A binder for this site on a bacterial DUF985 domain-containing protein had to cover a chemically mixed surface: strands bearing small aliphatic and hydroxyl side chains, bordered by loops carrying both hydrophobic and acidic groups. All structures and changes in binding described here came from computation, not measurement.

Target sequence: MTKLGLGLSGDLGAQEIVRMLDLQPHPEGGWYRQTFQDAPGPDGRAASTCIYYLLEAEQMSAWHRVDAVETWHYYAGAPISLTLSPPDGKGASAYVLGPDLRAGCRPQVIVPTLWWQTAVSLGAWTLVGCTVAPGFRFEGFEMAPPDWTPSTG

Starting binder, an 80-residue helical miniprotein: MKKHTAKERKKFKKFAKRLIKQAAFLVEQQPDDPEDKEQVKRLLQLYLKAMARAAEKYGGDDEFDAFLEEFRKLMAKAFQ

Predicted complex (target, then binder):
Amino acid sequence: MTKLGLGLSGDLGAQEIVRMLDLQPHPEGGWYRQTFQDAPGPDGRAASTCIYYLLEAEQMSAWHRVDAVETWHYYAGAPISLTLSPPDGKGASAYVLGPDLRAGCRPQVIVPTLWWQTAVSLGAWTLVGCTVAPGFRFEGFEMAPPDWTPSTG
Amino acid sequence: MKKHTAKERKKFKKFAKRLIKQAAFLVEQQPDDPEDKEQVKRLLQLYLKAMARAAEKYGGDDEFDAFLEEFRKLMAKAFQ
Repeated sequence: MTKLGLGLSGDLGAQEIVRMLDLQPHPEGGWYRQTFQDAPGPDGRAASTCIYYLLEAEQMSAWHRVDAVETWHYYAGAPISLTLSPPDGKGASAYVLGPDLRAGCRPQVIVPTLWWQTAVSLGAWTLVGCTVAPGFRFEGFEMAPPDWTPSTG
Repeated sequence: MKKHTAKERKKFKKFAKRLIKQAAFLVEQQPDDPEDKEQVKRLLQLYLKAMARAAEKYGGDDEFDAFLEEFRKLMAKAFQ
């Protein structure tokens, strides 16, 4: 069986990925689909959830937070810049999610519970996975007010 | 030469304003550790690449030149 390695993800367009993975618009911006919802934990909330998340060059993941730990996993495309701010909104730290370790990118970033987060792709598109534990719920999801940005710490 | 629409140039301006804001925050952190300083420099270079690619896709050379001037000022502060 000959293994074909050419053209796997390197020539995909963003809208082709949206169709192939059946992604939908996310309220924060970008495209997503939940791929897994774990069994309920003791409090009835799913123990974890996973999504695909796609962000295009002209989109942003607007400032938002969730009431659980979220982990971003790089899958494909350009690197993505992820900026976090503590719950009180004072100060921020920026990270680049991507595969180029020598450039200071890392393929995984952890967002603590209730920390504010925002992201922009540094190219045509970026595909990531996001795991949330305990599992994501929209009642625990909060968009920041329009024009909100962290203060300098 | 390809001519970009007003809508495309507006997308570039929004993207570039976001990136400059984030770059300015990184520079204001002013880390003392040489390895952290090098990481800020590398992140800023990745940001510059992203702006150049967005300018090519959505805006003309004049729009990119204006954002390069703002970014150059941030880079100068970061490397003082």

Each step was compared with the parent, the best design up to that point. As a result of the first replacement, Q30N, predicted affinity was neither gained nor lost, and the parent was kept. Neither amide in this binder loop made lasting contact with the target, although the pose shifted.

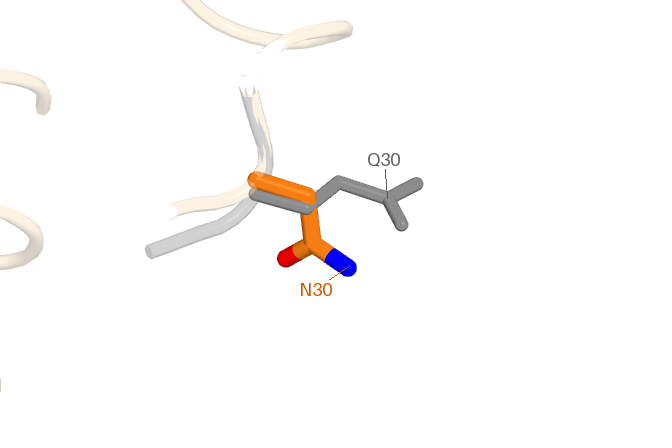
Q30N, with no target residue nearby and the old binder overlaid on the new pose; close-ups show old side chains in gray, new in orange and target residues in blue. Dashes in these pictures mark polar contacts in a single prediction; only those that persist from model to model count as bonds in the text.

F25Y pushed predicted binding sharply downward. Phe25, in the binder's first helix, had rested against target Gly91, Ala92 and Thr152, whereas the variant could not be placed reliably. This loop surface may have had little room for an added hydroxyl.

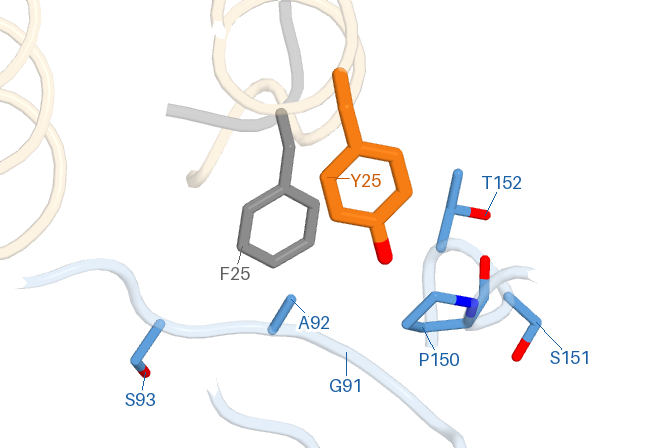
F25Y beside target Gly91, Ala92, Ser93 and Pro150 to Thr152.

The L26Y variant was predicted to bind the target less well. The neighboring binder residue Leu26 had touched target Ala94 on a strand. Tyrosine gave no dependable pose, perhaps because its rigid ring was too large there.

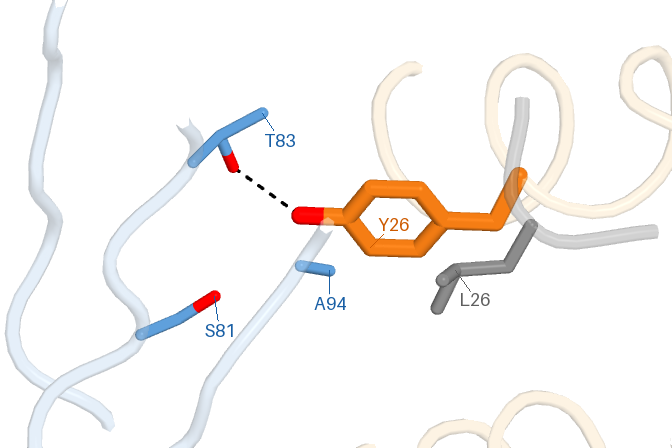
L26Y beside target Ser81, Thr83 and Ala94.

The Q29N variant's modelled engagement with the target faded. Binder Gln29, late in the first helix, had only grazed target Ala92. Asparagine has less reach and suits helices less well, but the variant's uncertain placement left the cause open.

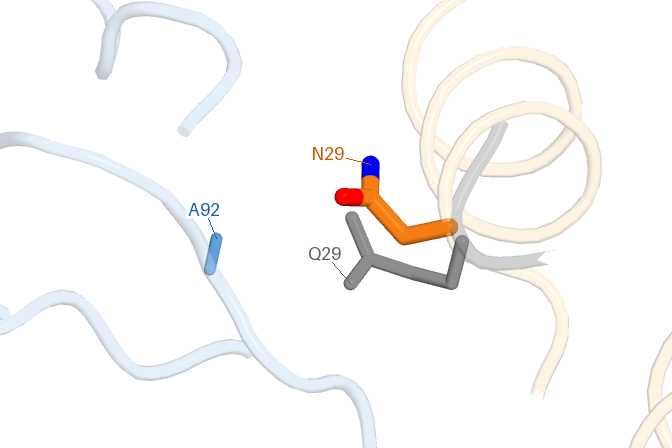
Q29N overlaid on the earlier pose, beside target Ala92.

For the F25W variant, predicted affinity declined, and no reliable pose emerged. Both larger aromatics had now fared worse than phenylalanine, suggesting a close fit against target Gly91, Ala92 and Thr152.

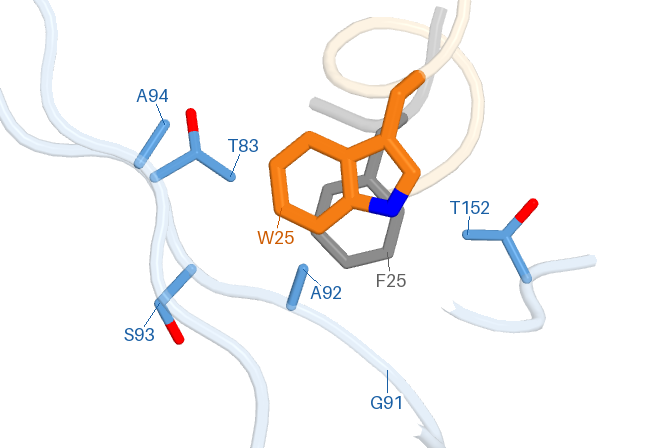
F25W beside target Thr83, Gly91 to Ala94 and Thr152.

With L19M, modelled binding deteriorated. Leu19, midway along the binder's first helix, had brushed target Val120. Methionine kept the hydrophobic character yet left the pose uncertain, so leucine's branched shape may have mattered.

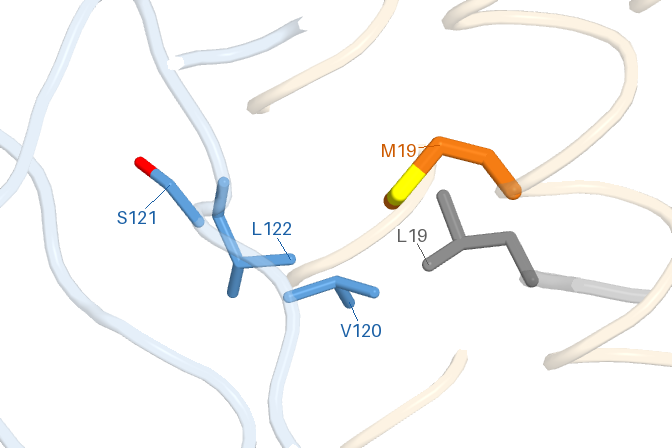
L19M beside target Val120, Ser121 and Leu122.

As a result of L19E, much predicted affinity was lost, again without a trustworthy pose. Beyond the change in shape, a carboxylate would plausibly have been costly to shield from water near target Val120.

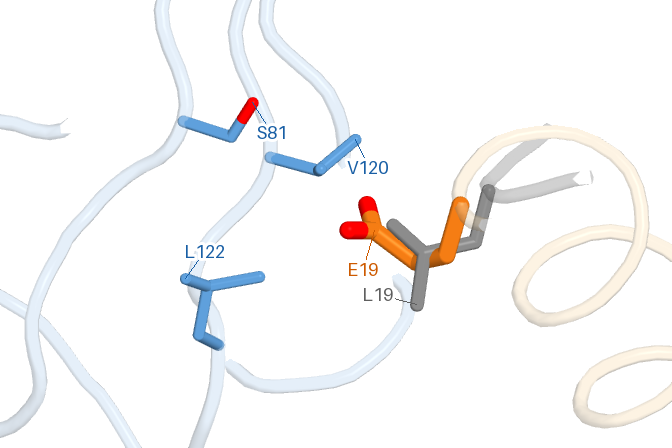
L19E beside target Ser81, Val120 and Leu122.

Y58K pushed predicted binding strongly upward, and the variant became the parent. Tyr58, in the binder's second helix, had simply leaned on the target's loop residue Glu58; lysine formed a salt bridge with it. Charge pairing probably drove the gain, even though binder Glu8 now lay near the same acid. Binder Leu19 also settled against target Val120.

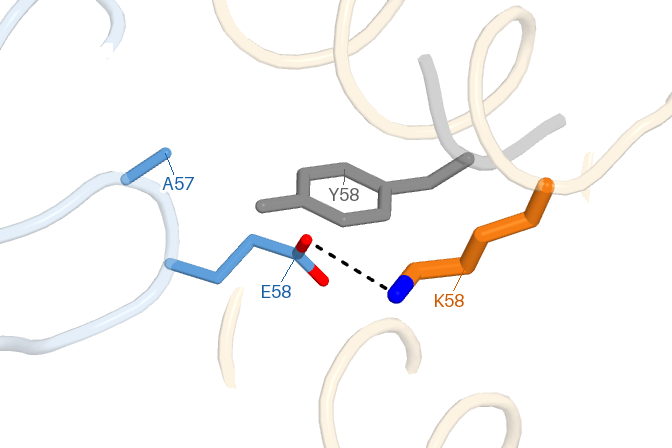
Y58K beside target Ala57 and Glu58.

The F15Q variant was predicted to bind better still and was carried forward. Phe15, in the binder's first helix, had lain against target Glu58 and Val120. In a shifted pose, glutamine touched target Ala57 and Leu122 and hydrogen-bonded to the backbone of Ser121 and Gly123, which may explain the gain. Binder Phe12 reached target Ala57 and Ala124, and binder Arg18 bonded to the target Glu58 backbone. Binder Glu8 moved away from that acid, while binder Lys21 released target Asp147 and Thr149.

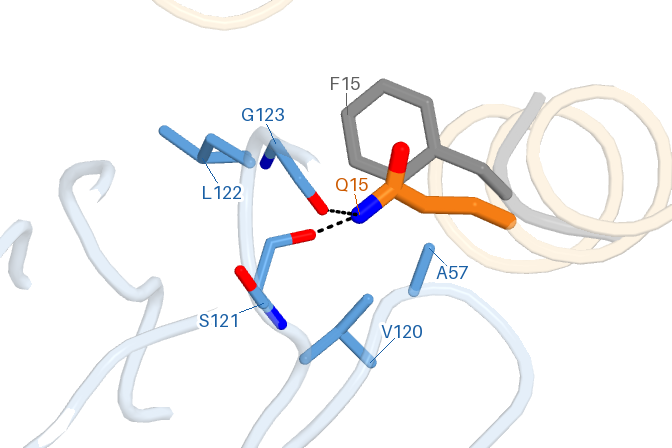
F15Q with the old binder overlaid on the new pose, beside target Ala57 and Val120 to Gly123.

The A24K variant's computed engagement remained steady, and the parent was retained. Neither side chain at this first-helix position contacted the target persistently, so the added charge apparently found no partner.

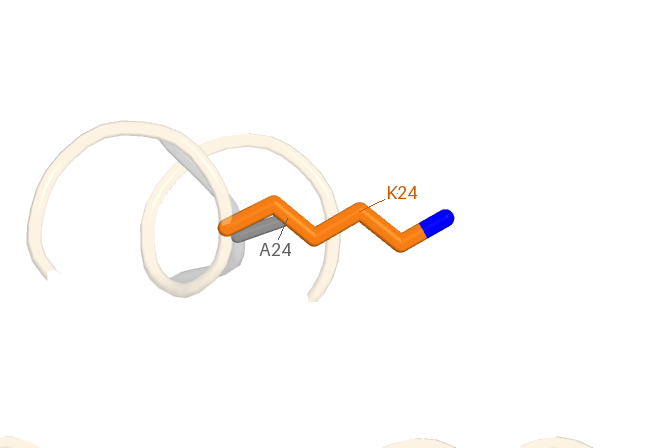
A24K, with no target residue close enough to draw.

For the Y47F variant, predicted affinity declined. Both rings sat against target Ser81 and Leu122 from the binder's second helix, but only tyrosine could hydrogen-bond to Ser81. That hydroxyl therefore appeared to contribute.

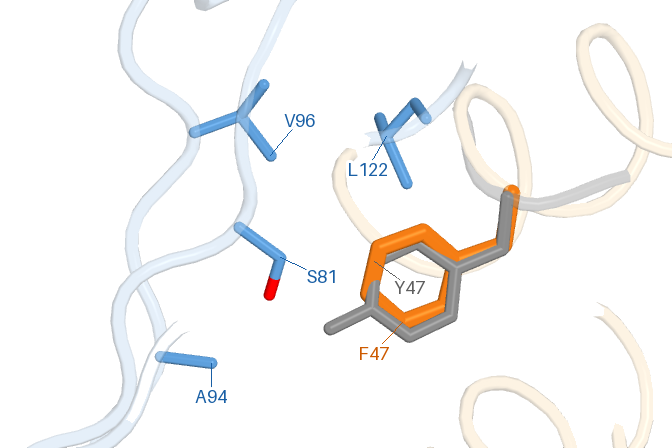
Y47F beside target Ser81, Ala94, Val96 and Leu122.

With K11L, modelled binding deteriorated severely. Both side chains, early in the binder's first helix, touched target Glu58, but leucine removed a positive charge that probably suited this acid. Binder Phe12 also lost target Ala57 and Ala124, and binder Arg18 lost target Val120.

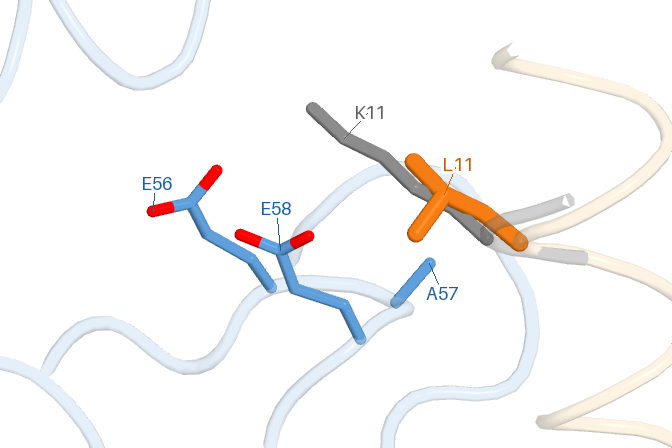
K11L beside target Glu56, Ala57 and Glu58.

As a result of K2R/Q15F/Q29S, predicted affinity fell steeply. Binder position 2 stayed clear of the target. The pose shifted, and Phe15 returned to target Glu58 and Val120 without glutamine's backbone bonds. Binder Gln29 had by then been touching target Gly91 and Ala92 and bonding to the Ala92 backbone; the shorter serine touched only Thr152. Lost hydrogen bonds were a plausible cause, but no single replacement could be blamed.

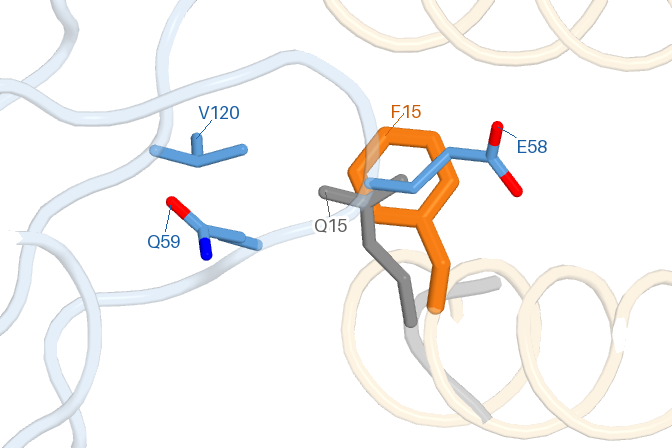
Q15F from K2R/Q15F/Q29S, with the old binder overlaid on the new pose, beside target Glu58, Gln59 and Val120.

Q15L drove predicted binding far downward. Leucine kept the contact with target Leu122 but lost Ala57 and the bonds to Ser121 and Gly123, and binder Leu19 left target Val120. It seemingly offered neither glutamine's hydrogen bonding nor phenylalanine's broad packing surface.

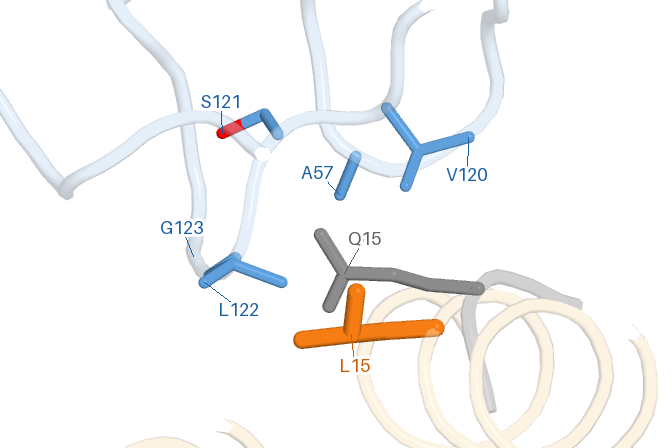
Q15L beside target Ala57 and Val120 to Gly123.

The Q39F variant was expected to bind far worse. Gln39, in the binder's second helix, had hydrogen-bonded to the backbone of target Ala94. A phenyl ring could not replace that bond, which may be why no convincing pose was found.

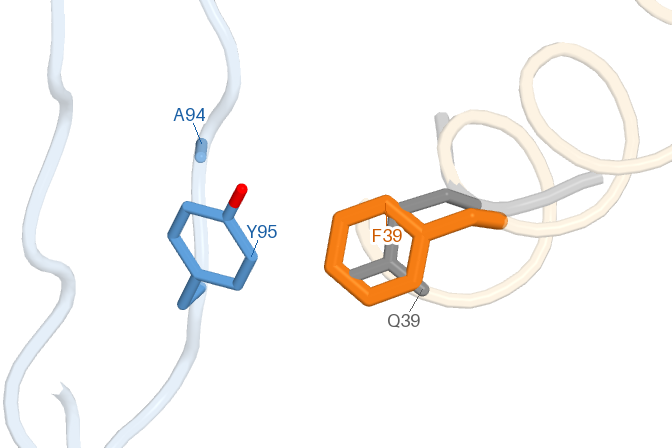
Q39F overlaid on the earlier pose, beside target Ala94 and Tyr95.

The L19F/L26R/Q39R variant's predicted engagement faded greatly, and its placement was unresolved. In the parent, binder Leu19 had contacted target Val120 and Leu122, while binder Leu26 and Gln39 met target Ala94. Added bulk and charge may have suited these strands poorly, although the individual effects were inseparable.

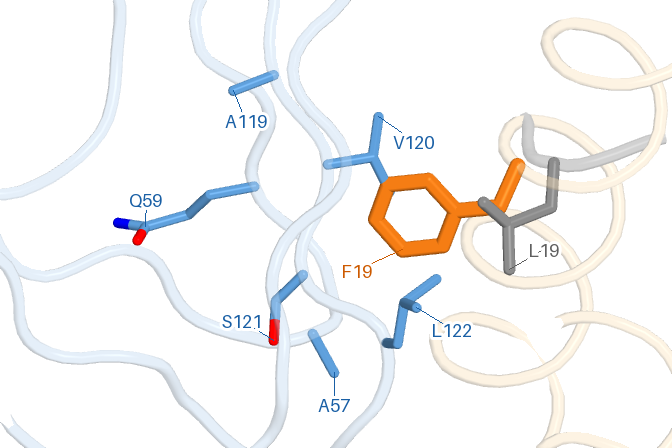
L19F from L19F/L26R/Q39R, overlaid on the earlier pose, beside target Ala57, Gln59 and Ala119 to Leu122.

For the Q15F/Q22L/A78L variant, predicted affinity improved, making it the parent. The pose shifted, and Phe15 exchanged glutamine's backbone bonds for packing against target Glu58, Met60 and Val120. In the same helix, binder Gln22 had hydrogen-bonded to target Ser81 and Thr83; leucine instead lay against Thr83 and Thr118, whose methyl groups could suit it. Binder Leu19 gained target Met60, and binder Lys21 regained target Asp147 and Thr149, while binder Phe12 lost its hold on target Ala57 and Ala124. Position 78, in the third helix, remained outside the interface. A more continuous hydrophobic face may have helped, but no replacement was isolated. Q15F had also appeared in a much poorer combination, so its value seemed to depend on context.

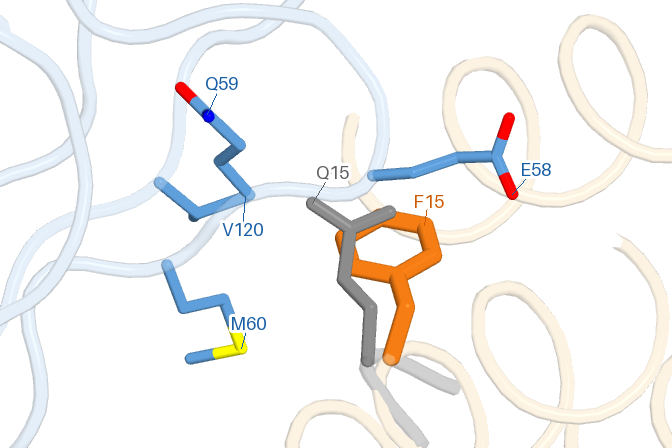
Q15F from Q15F/Q22L/A78L, with the old binder overlaid on the new pose, beside target Glu58, Gln59, Met60 and Val120.

With D32K/E70K/R72E, modelled binding deteriorated markedly. None of these charge reversals, one in a binder loop and two in the third helix, had steady contact with the target before or after. Binder Leu19 lost target Met60 and binder Glu28 lost target Thr152, but the contacts did not explain so large a decline.

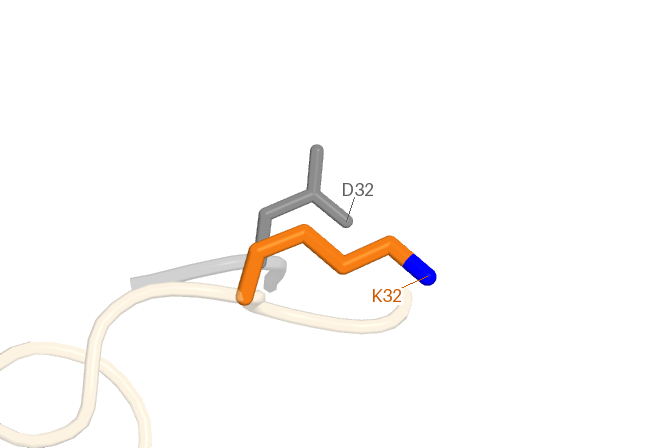
D32K from D32K/E70K/R72E, with no target residue close enough to draw.

The best design overall was thus the Q15F/Q22L/A78L variant, which differed from the start by Q22L/Y58K/A78L because Phe15 had been restored. It was predicted to bind far better than the starting design, with a confidently modelled interface.

Final binder: MKKHTAKERKKFKKFAKRLIKLAAFLVEQQPDDPEDKEQVKRLLQLYLKAMARAAEKKGGDDEFDAFLEEFRKLMAKLFQ

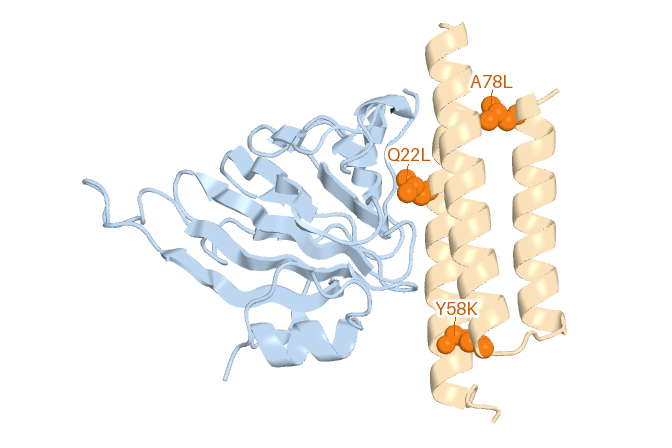
The final complex, with the target in pale blue, the binder in pale orange and side chains differing from the start as orange spheres.

Overall, the predictions favored a close-fitting hydrophobic face with specific polar partners. Target Glu58 was best served by lysines at binder positions 11 and 58. Binder Leu19 suited target Met60 and Val120, binder Phe25 suited the loops around target Gly91, Ala92 and Thr152, and binder Tyr47 supplied a hydroxyl for target Ser81. Binder position 15 accepted glutamine for backbone bonding or, in the final combination with Leu22, phenylalanine for packing. Leu26, Gln29 and Gln39 of the binder fared better than the alternatives tried, though only Gln29 was among the final contacts.

The predictions disfavored larger rings at binder position 25, tyrosine at 26, methionine or glutamate at 19, leucine at 11 or 15, shorter side chains at 29, and phenylalanine at 39 or 47. Single replacements at the non-contacting positions 24 and 30 changed little, but combined charge reversals away from the interface carried a large predicted cost.